One glutamate on the target was the meeting point of this site: in the starting design, all three of the binder's variable loops (CDRs) reached it. The target was an HTH cro/C1-type domain-containing protein from Alphaproteobacteria, and the helix-turn-helix fold it is named for is best known for binding DNA. The binder was a nanobody, a single-domain antibody fragment.

Target sequence: MKPQFVTTPSGEEMVLLSRADYDTLIDIAAEAEEDAADVAMFDARMADPEGREPLPQPVSEAILKQRVSLLKAIRLWRELGQQEVAAAAEISQGFLSDLENRKRKLTPDIARKLARVLDVPDRWLV

Starting binder sequence: QVQLVETGGGLVQPGGSLRLSCTASGFDFSKRMMTWYRQAPGKQRELVAVITMNGGITNYTDSVRGRFTISRDNTKNMVYLQMNSLKPEDTAVYYCNVGGSDSWGQGTQVTVSS

Predicted structure:
Amino acid sequence: MKPQFVTTPSGEEMVLLSRADYDTLIDIAAEAEEDAADVAMFDARMADPEGREPLPQPVSEAILKQRVSLLKAIRLWRELGQQEVAAAAEISQGFLSDLENRKRKLTPDIARKLARVLDVPDRWLV
Amino acid sequence: QVQLVETGGGLVQPGGSLRLSCTASGFDFSKRMMTWYRQAPGKQRELVAVITMNGGITNYTDSVRGRFTISRDNTKNMVYLQMNSLKPEDTAVYYCNVGGSDSWGQGTQVTVSS
């Protein structure tokens, strides 16, 4: 990546990038926003007075320190494998892997089903 | 150490029934999902049935749906597989397993033959 900086007549600094470099930065930013969404969901849950039971500490640590998705953190905390969770949720193991690696969005319907399989409250995933 | 002991297999005619049992120890059974797998000669081990920790959700591979029923008794640390309307294709060694574990029992042989 080889950026060029320019200053407009109003003093605003701008940068010129190739289309490929721009697309790369957008992909990186989108990945960072997904990580931030998992952290924000954790923070909102901790601030919710009606969410009286906090997330288990291993789940919180996995999200905050290891940057795994909330879904993966809960599955690992429950000590469950992908194959059996996917089978119980009536989805393929590859589909579950994609959800855990943030390659697919976790829709509310799938989130409720997975919460039931993982034996956690729906609000942890919905 | 995870220990899994399967019993209840045998020789049965097509259309017959068997009930398999699995006694589990060495882990917190009530906190774990349980599965039944089977392996026919020369084939890979395949998932047959799965049951959640509280028994509220079960699922089955398509070839056994409607014929097999998985259940569990958390007070006895046991998981069961009721097999009805057995077919020659169900002939295999059946194994129970605790999710993602590399520990396996000896299995129990089910043979469906006229």

Residues are numbered sequentially along each chain as shown, not by an antibody scheme. The structures and outcomes below were all computed by a model judging the interface; none was measured in a laboratory.

The shared glutamate was the target's Glu84. Around it lay a greasy patch (Leu80, Val85, Ala87, Ala88, Val117 and Leu118) edged with charge (Glu79, Arg116 and Asp119). On the binder, Arg32 in CDR1 formed a salt bridge with Glu79, while Met33 beside it lay against Leu80, Glu84, Val85 and Val117. In CDR2, Val50, Thr52, Met53 and Ile57 covered much of the greasy patch, and the Asn59 side chain hydrogen-bonded to the backbone of Ala87. The backbone of Gly100 in CDR3 hydrogen-bonded to Glu84. Each mutant below was built on the running best, the strongest predicted design up to that point.

## Mutant 1: methionine 33 to isoleucine

The substitution of methionine 33 to isoleucine was flagged as a possible no-op for affinity, with a predicted rank about level with the starting design. The running best therefore stayed unchanged.

In CDR1, Met33 had touched the target's Leu80, Glu84, Val85 and Val117. Ile33 kept only Leu80. Both side chains are nonpolar, which may be why the swap was tolerated, although the contacts alone would have suggested some cost.

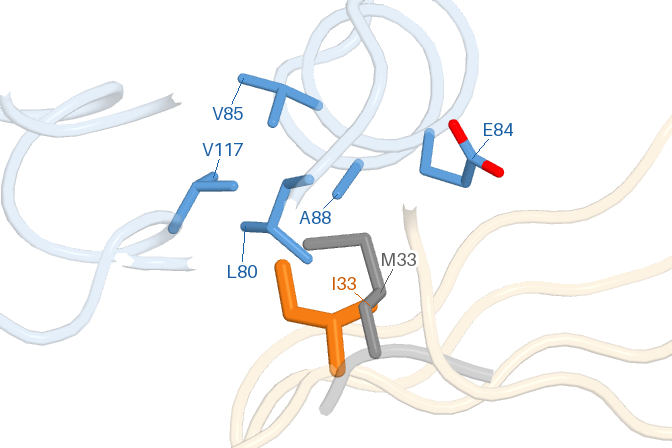
Close-up of methionine 33 to isoleucine, with the old side chain in gray, the new one in orange, and target residues Leu80, Glu84, Val85, Ala88 and Val117 in blue. Each close-up shows one of several predicted models, with close polar atoms joined by dashes; a bond that most other predictions lack is treated as absent in the text.

## Mutant 2: methionine 33 to isoleucine, threonine 52 to valine, glycine 99 to tyrosine

Next to the running best, the mutant combining Ile33, Val52 and Tyr99 was predicted to bind the target far worse. None of the three was carried forward.

Before the change, Met33 covered the greasy patch, Thr52 in CDR2 rested on Val117, and Gly99 in CDR3 only grazed Glu79, Gly81 and Glu84. Afterward the model could not settle on a believable docked arrangement, so there were no new contacts to read. Putting a large aromatic ring where glycine had been may have disturbed the fit, but this mutant could not separate the three substitutions.

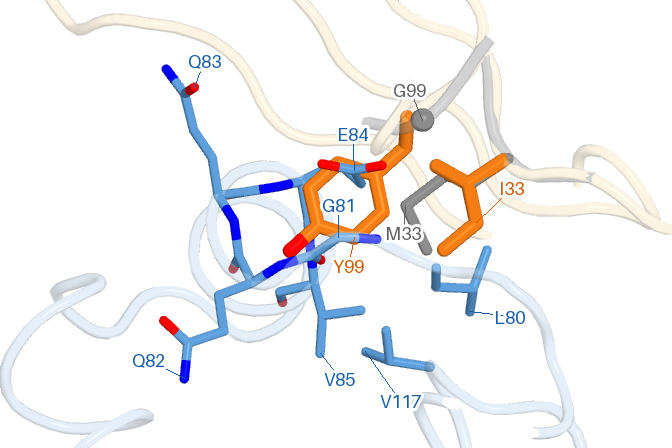
Close-up of methionine 33 to isoleucine and glycine 99 to tyrosine, with the mutant laid onto the earlier design's pose near target residues Leu80, Gly81, Glu84, Val85 and Val117.

## Mutant 3: glycine 99 to tyrosine

Glycine 99 to tyrosine, tried alone, was likely a setback, and a large one by the model's estimate. The starting design remained the running best.

Gly99 has no side chain, and it had made only slight contact with the target's Glu79, Gly81 and Glu84. With Tyr99 in its place, the predicted docking became unreliable. The added bulk plausibly clashed with the loop arrangement of that design. This mutant did isolate the substitution: in the starting background, Tyr99 by itself was enough to upset the prediction.

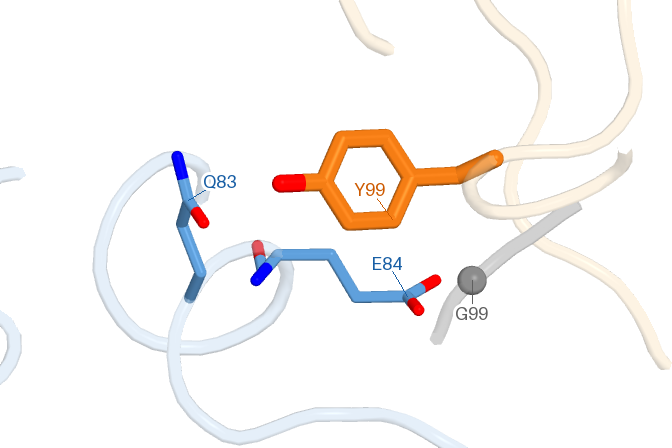
Close-up of glycine 99 to tyrosine beside target residues Gln83 and Glu84.

## Mutant 4: methionine 33 to isoleucine, glycine 99 to tyrosine, glycine 100 to isoleucine

For binding to the target, the trio of Ile33, Tyr99 and Ile100 was predicted to be beneficial, a plain gain over the starting design. All three were carried forward in a new running best.

Ile33 now lay against Leu80, Glu84 and Val85, giving up only the Val117 contact that Met33 had made. Tyr99 went from glycine's grazing touch to firm contact with Glu79, Leu80, Gly81 and Glu84. Ile100 gave up the backbone hydrogen bond that Gly100 had made to Glu84, and just brushed Glu79. The broad surface of the tyrosine ring probably outweighed that loss. Tyr99 had failed without Ile100, which hints that the neighboring substitution helped it settle, but the gain belonged to the trio.

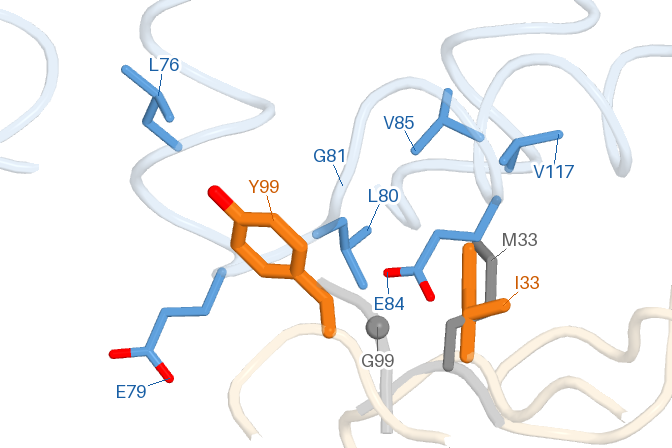
Close-up of methionine 33 to isoleucine and glycine 99 to tyrosine among target residues Glu79, Leu80, Gly81, Glu84, Val85 and Val117.

## Mutant 5: threonine 35 to asparagine, valine 50 to asparagine, tyrosine 99 to tryptophan

The combination of Asn35, Asn50 and Trp99 was flagged as a possible affinity loss, plain in size. The running best kept Thr35, Val50 and Tyr99.

Thr35, at the end of CDR1, had grazed Glu84, and Asn35 held no steady contact. Val50 in CDR2 had sat firmly on Ala87 and Ala88, which Asn50 only skimmed. Trp99 kept Gly81 and Glu84 but lost Glu79 and Leu80. There were gains elsewhere: Asn54 hydrogen-bonded to Asp119, Arg65 formed a salt bridge with Glu90, and the Asn59 side chain moved its hydrogen bond from the backbone of Ala87 to that of Ala88. These did not offset the predicted loss. Polar asparagine probably suited the two alanines less well than valine, though the three effects could not be untangled.

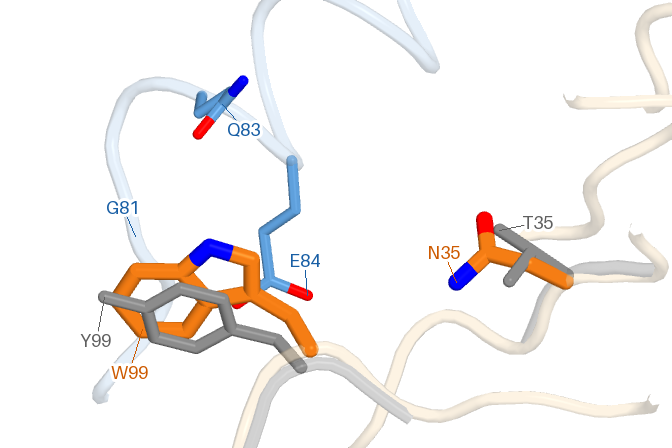
Close-up of tyrosine 99 to tryptophan and threonine 35 to asparagine, with the old binder laid onto the new pose near target residues Gly81, Gln83 and Glu84.

## Mutant 6: arginine 32 to glutamate, isoleucine 33 to valine, tyrosine 99 to glutamate

Next to the running best, the mutant carrying Glu32, Val33 and Glu99 was predicted to bind the target far worse, and it was set aside.

Arg32 had paired its positive charge with Glu79, Ile33 had covered Leu80, Glu84 and Val85, and Tyr99 had spread over Glu79, Leu80, Gly81 and Glu84. No dependable complex was predicted once they were replaced. Two new glutamates facing a region that already held Glu79 and Glu84 would be expected to repel it, although the share owed to each substitution stayed unknown.

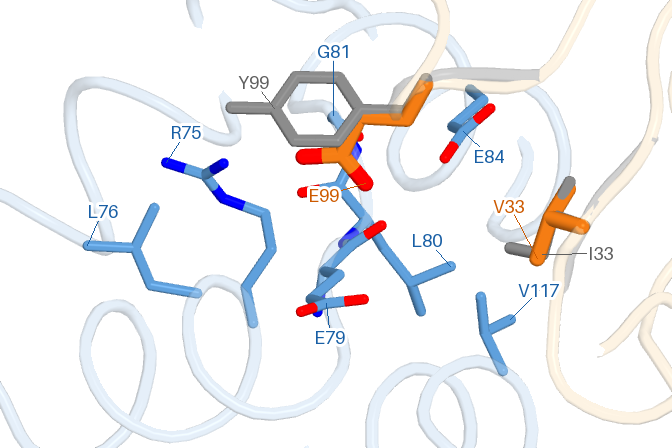
Close-up of tyrosine 99 to glutamate and isoleucine 33 to valine, with the mutant laid onto the earlier design's pose near target residues Glu79, Leu80, Gly81, Glu84 and Val117.

## Mutant 7: arginine 32 to serine

Arginine 32 to serine was likely a setback, and the predicted drop was large. Arg32 stayed in the running best.

In CDR1, Arg32 had rested on the target's Glu79 and formed a salt bridge with it. With Ser32 the model lost its confidence in how the two proteins dock. Serine is small and uncharged, so it probably could not replace either the reach or the charge pairing of arginine.

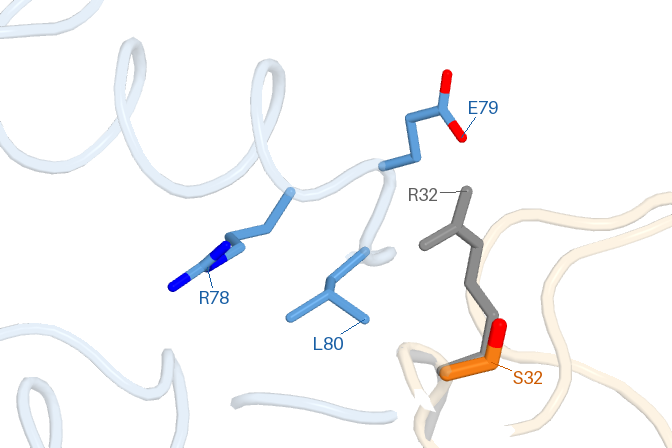
Close-up of arginine 32 to serine, with the mutant laid onto the earlier design's pose near target residues Arg78, Glu79 and Leu80.

## Mutant 8: tyrosine 99 to arginine

For binding to the target, tyrosine 99 to arginine was predicted to be harmful, again by a wide margin. The running best kept Tyr99.

Tyr99 in CDR3 had lain across Glu79, Leu80, Gly81 and Glu84. Two of those residues are acidic, so a positive charge might look attractive there, yet the Arg99 mutant gave no trustworthy docked structure. A likely reason is that arginine lacks the aromatic face that tyrosine had laid against Leu80 and Gly81.

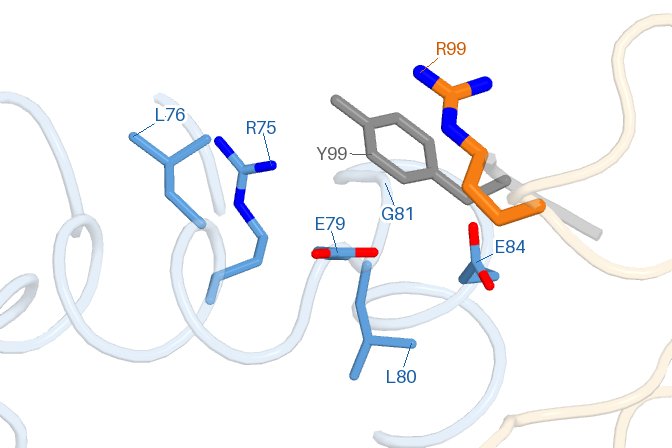
Close-up of tyrosine 99 to arginine near target residues Glu79, Leu80, Gly81 and Glu84.

## Mutant 9: isoleucine 33 to valine

Isoleucine 33 to valine was flagged as a possible affinity loss, and a large one. The running best held on to Ile33.

Ile33 had touched Leu80, Glu84 and Val85. Val33 kept the first two and lost Val85. Valine is the shorter side chain and probably filled the greasy pocket less completely. Even so, one missing contact seems a small change beside so large a predicted drop, and the contacts did not account for the rest.

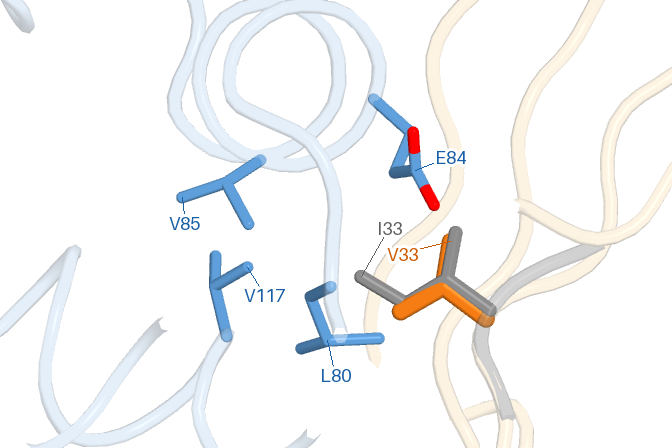
Close-up of isoleucine 33 to valine near target residues Leu80, Glu84, Val85 and Val117.

## Mutant 10: tyrosine 99 to glycine

Next to the running best, the mutant with tyrosine 99 returned to glycine was predicted to bind the target worse, by a plain margin. Tyr99 was retained.

The contacts with Glu79, Leu80 and Gly81 disappeared, and Gly99 only grazed Glu84. With no side chain, glycine could not cover the surface that tyrosine had occupied, which probably explains the loss. Because Ile33 and Ile100 were still present, this mutant isolated Tyr99's part: in that background, the ring was predicted to help.

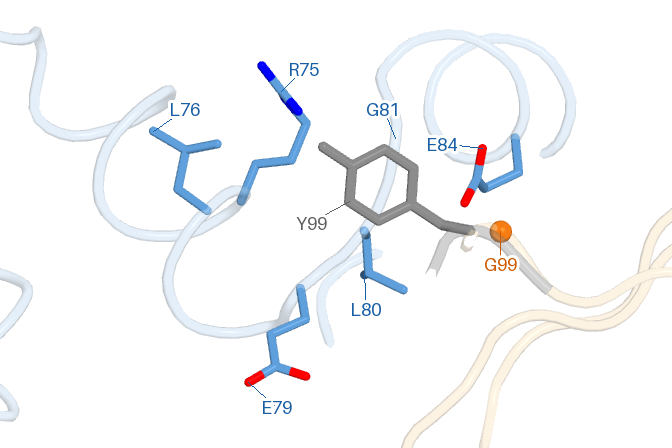
Close-up of tyrosine 99 to glycine near target residues Glu79, Leu80, Gly81 and Glu84.

## Mutant 11: isoleucine 33 to tyrosine

Isoleucine 33 to tyrosine was likely a setback, with a large predicted loss. Ile33 stayed.

The contacts pointed the other way. Tyr33 kept Leu80, Glu84 and Val85, added Ala88 and Val117, and its side chain hydrogen-bonded to the backbone of Val117. The one recorded loss was nearby, where Thr52 no longer touched Val117. The larger ring may have pushed into space that CDR2 had been using, but the contacts did not explain the size of the drop. More contacts did not mean a better predicted binder.

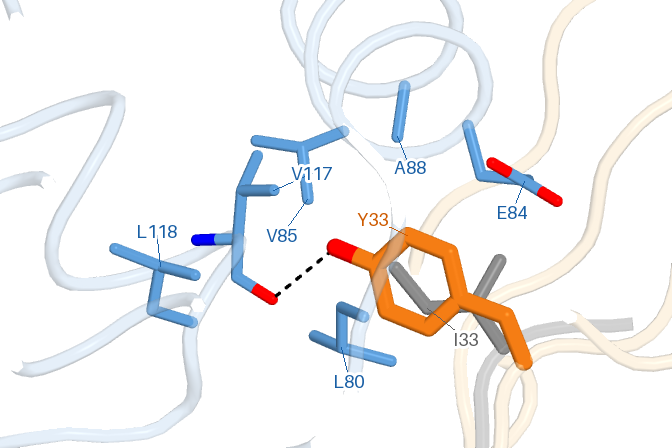
Close-up of isoleucine 33 to tyrosine near target residues Leu80, Glu84, Val85, Ala88 and Val117.

## Mutant 12: threonine 52 to valine

For binding to the target, threonine 52 to valine was predicted to be beneficial, a plain gain. Val52 joined the running best.

In CDR2, Thr52 had rested on the target's Val117, and Val52 rested on the same residue. The two side chains are close in size, but valine has a methyl group where threonine has a hydroxyl. The likely advantage was a nonpolar surface meeting a nonpolar partner.

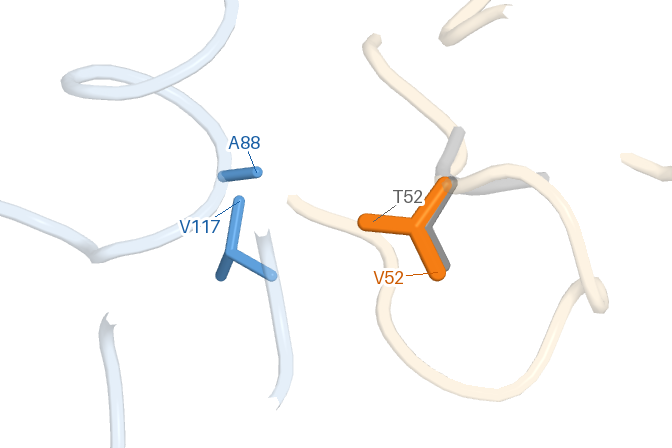
Close-up of threonine 52 to valine near target residues Ala88 and Val117.

## Mutant 13: arginine 32 to tyrosine

Arginine 32 to tyrosine was flagged as a possible affinity gain, plain in size, and Tyr32 was carried forward.

Arg32 had formed a salt bridge with Glu79, and its side chain had hydrogen-bonded to the backbone of Arg78 and Glu79. Tyr32 gave up the salt bridge but still lay against Glu79 and hydrogen-bonded to it. Elsewhere, the binder's Tyr37 newly rested on Gln83, and Val50 on Glu84. Unlike serine, tyrosine is large enough to cover Glu79 while also offering a polar group, which probably let it stand in for arginine.

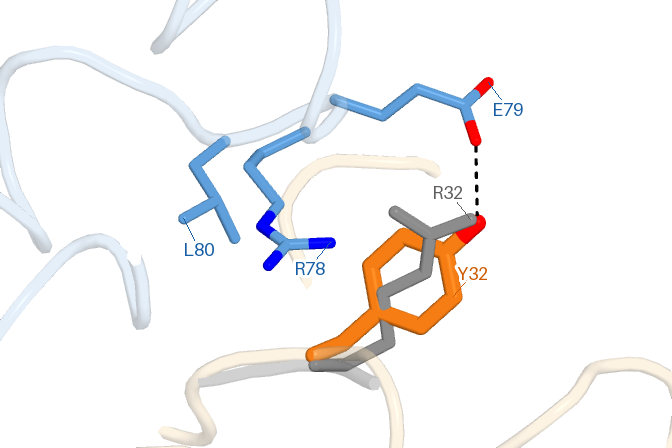
Close-up of arginine 32 to tyrosine near target residues Arg78, Glu79 and Leu80.

## Mutant 14: valine 50 to isoleucine

Next to the running best, the valine 50 to isoleucine mutant was predicted to bind the target far worse. Val50 stayed.

Val50 had touched Glu84, Ala87 and Ala88, and Ile50 lost Ala87. The disturbance spread into the framework, where Tyr37 lost its contact and hydrogen bond with Gln83, and Leu47 came away from Ala87. Isoleucine is only slightly larger than valine, but that extra bulk was probably too much for a tightly packed spot.

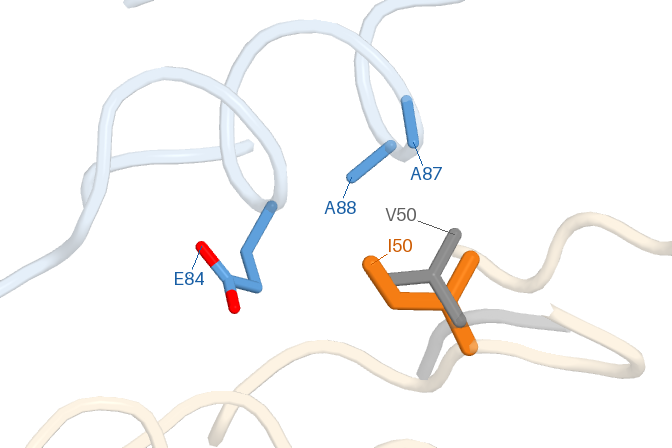
Close-up of valine 50 to isoleucine near target residues Glu84, Ala87 and Ala88.

## Mutant 15: methionine 53 to tryptophan

Methionine 53 to tryptophan was likely a setback, by a plain margin, and Met53 was kept.

In CDR2, Met53 had touched Leu80, Leu118 and Asp119. Trp53 kept the last two, gave up Leu80, and reached Arg116 and Val117. Leu47 also gained contact with Gln83, and Ile100 with Glu79. The contacts were therefore redistributed rather than simply lost, and they did not clearly explain the result. Tryptophan's bulk may have fitted less comfortably than methionine's slim, flexible chain.

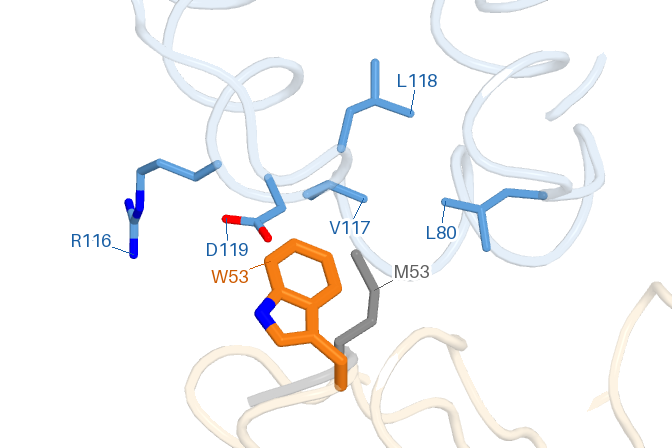
Close-up of methionine 53 to tryptophan near target residues Leu80, Arg116, Val117, Leu118 and Asp119.

## Mutant 16: threonine 35 to lysine, asparagine 59 to aspartate, isoleucine 100 to threonine

For binding to the target, the combination of Lys35, Asp59 and Thr100 was predicted to be harmful, and severely so. The running best was left as it was.

Thr35 had grazed Glu84, the Asn59 side chain had hydrogen-bonded to the backbone of Ala87, and Ile100 had brushed Glu79. The mutant yielded no docked structure the model trusted. Placing a charged aspartate where neutral Asn59 had made its hydrogen bond may have contributed, but the three substitutions could not be told apart.

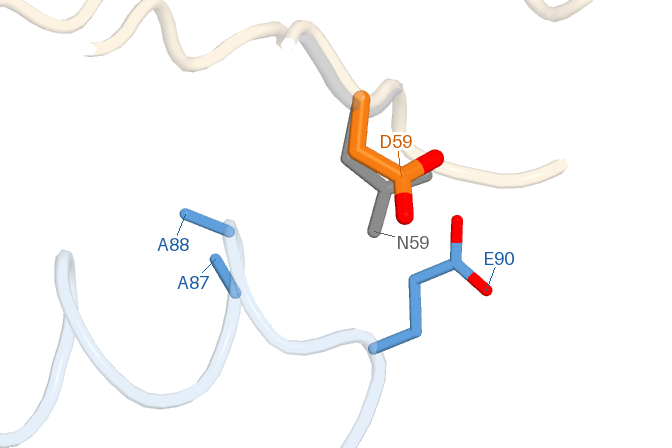
Close-up of asparagine 59 to aspartate, with the mutant laid onto the earlier design's pose near target residues Ala87, Ala88 and Glu90.

## Mutant 17: tyrosine 32 to isoleucine, isoleucine 33 to lysine, asparagine 59 to glutamine

The set of Ile32, Lys33 and Gln59 was flagged as a possible affinity loss, a large one, and none of it was carried forward.

Tyr32 had covered and hydrogen-bonded to Glu79, Ile33 had sat on Leu80, Glu84 and Val85, and the Asn59 side chain had held the backbone of Ala87. The model found no convincing arrangement for the replacement set. A charged lysine beside Leu80 and Val85 was probably unwelcome, though the blame could not be assigned to any one change.

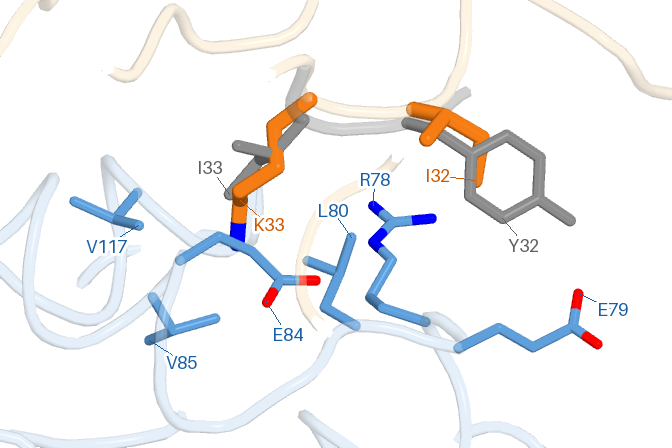
Close-up of isoleucine 33 to lysine and tyrosine 32 to isoleucine, with the mutant laid onto the earlier design's pose near target residues Glu79, Leu80, Glu84, Val85 and Val117.

## Mutant 18: isoleucine 33 to histidine

Next to the running best, the isoleucine 33 to histidine mutant was predicted to bind the target far worse, so Ile33 remained.

Ile33 had rested on Leu80, Glu84 and Val85. With His33, the predicted complex was no longer reliable. Histidine is more polar than isoleucine and probably a poorer match for the greasy side of this spot.

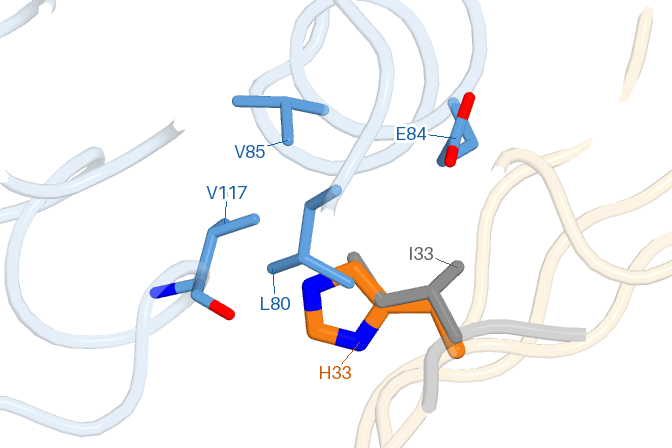
Close-up of isoleucine 33 to histidine, with the mutant laid onto the earlier design's pose near target residues Leu80, Glu84, Val85 and Val117.

## The overall best and what this target wants

The overall best was the mutant 13 design, which carried Tyr32, Ile33, Val52, Tyr99 and Ile100. It was predicted to bind far better than the starting design, with a confidently modelled interface.

Final binder sequence: QVQLVETGGGLVQPGGSLRLSCTASGFDFSKYIMTWYRQAPGKQRELVAVIVMNGGITNYTDSVRGRFTISRDNTKNMVYLQMNSLKPEDTAVYYCNVYISDSWGQGTQVTVSS

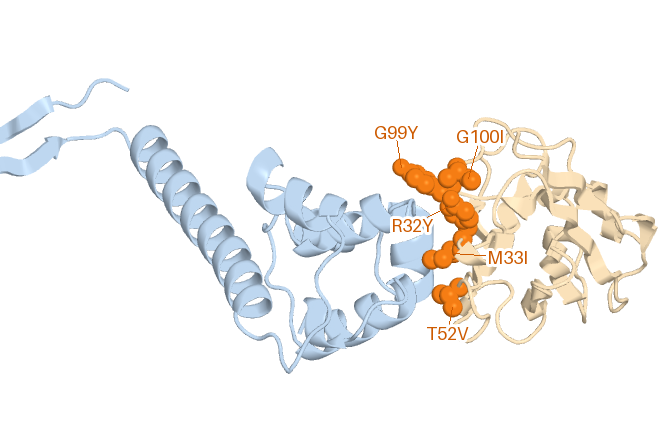
The whole final complex, with the target in pale blue, the binder in pale orange, and the side chains that differ from the start shown as orange spheres.

The predictions favor a binder that lays a nonpolar surface over the target's greasy patch and meets the acidic edge with large side chains that carry a polar group. Position 33 was the most exacting. Isoleucine suited Leu80, Glu84 and Val85, while valine, tyrosine and histidine were each predicted to be far worse on their own. Methionine had ranked level with isoleucine in the starting design.

Position 32 needs a side chain that can both cover Glu79 and bond to it. Tyrosine was favored over arginine, and serine fell far short. At position 99, tyrosine was favored over glycine and arginine once Ile33 and Ile100 were present, but it failed alone in the starting design. Ile100 may be what makes room for it, though no mutant tested that directly.

In CDR2, the predictions favor compact, nonpolar side chains: valine at 52 against Val117, and valine at 50 against Glu84, Ala87 and Ala88, where even isoleucine was too much. Methionine at 53 was preferred to tryptophan. Asn59, which holds the backbone of Ala87, is best left alone, although it was changed only alongside other residues.

What to avoid follows from the same pattern: extra bulk at position 50, and polar or shortened side chains at position 33. Added negative charge near Glu79 and Glu84 also looks unwise, though it was tried only in combination. Contacts are a guide rather than a verdict, since Tyr33 gained several and was still predicted to bind far worse.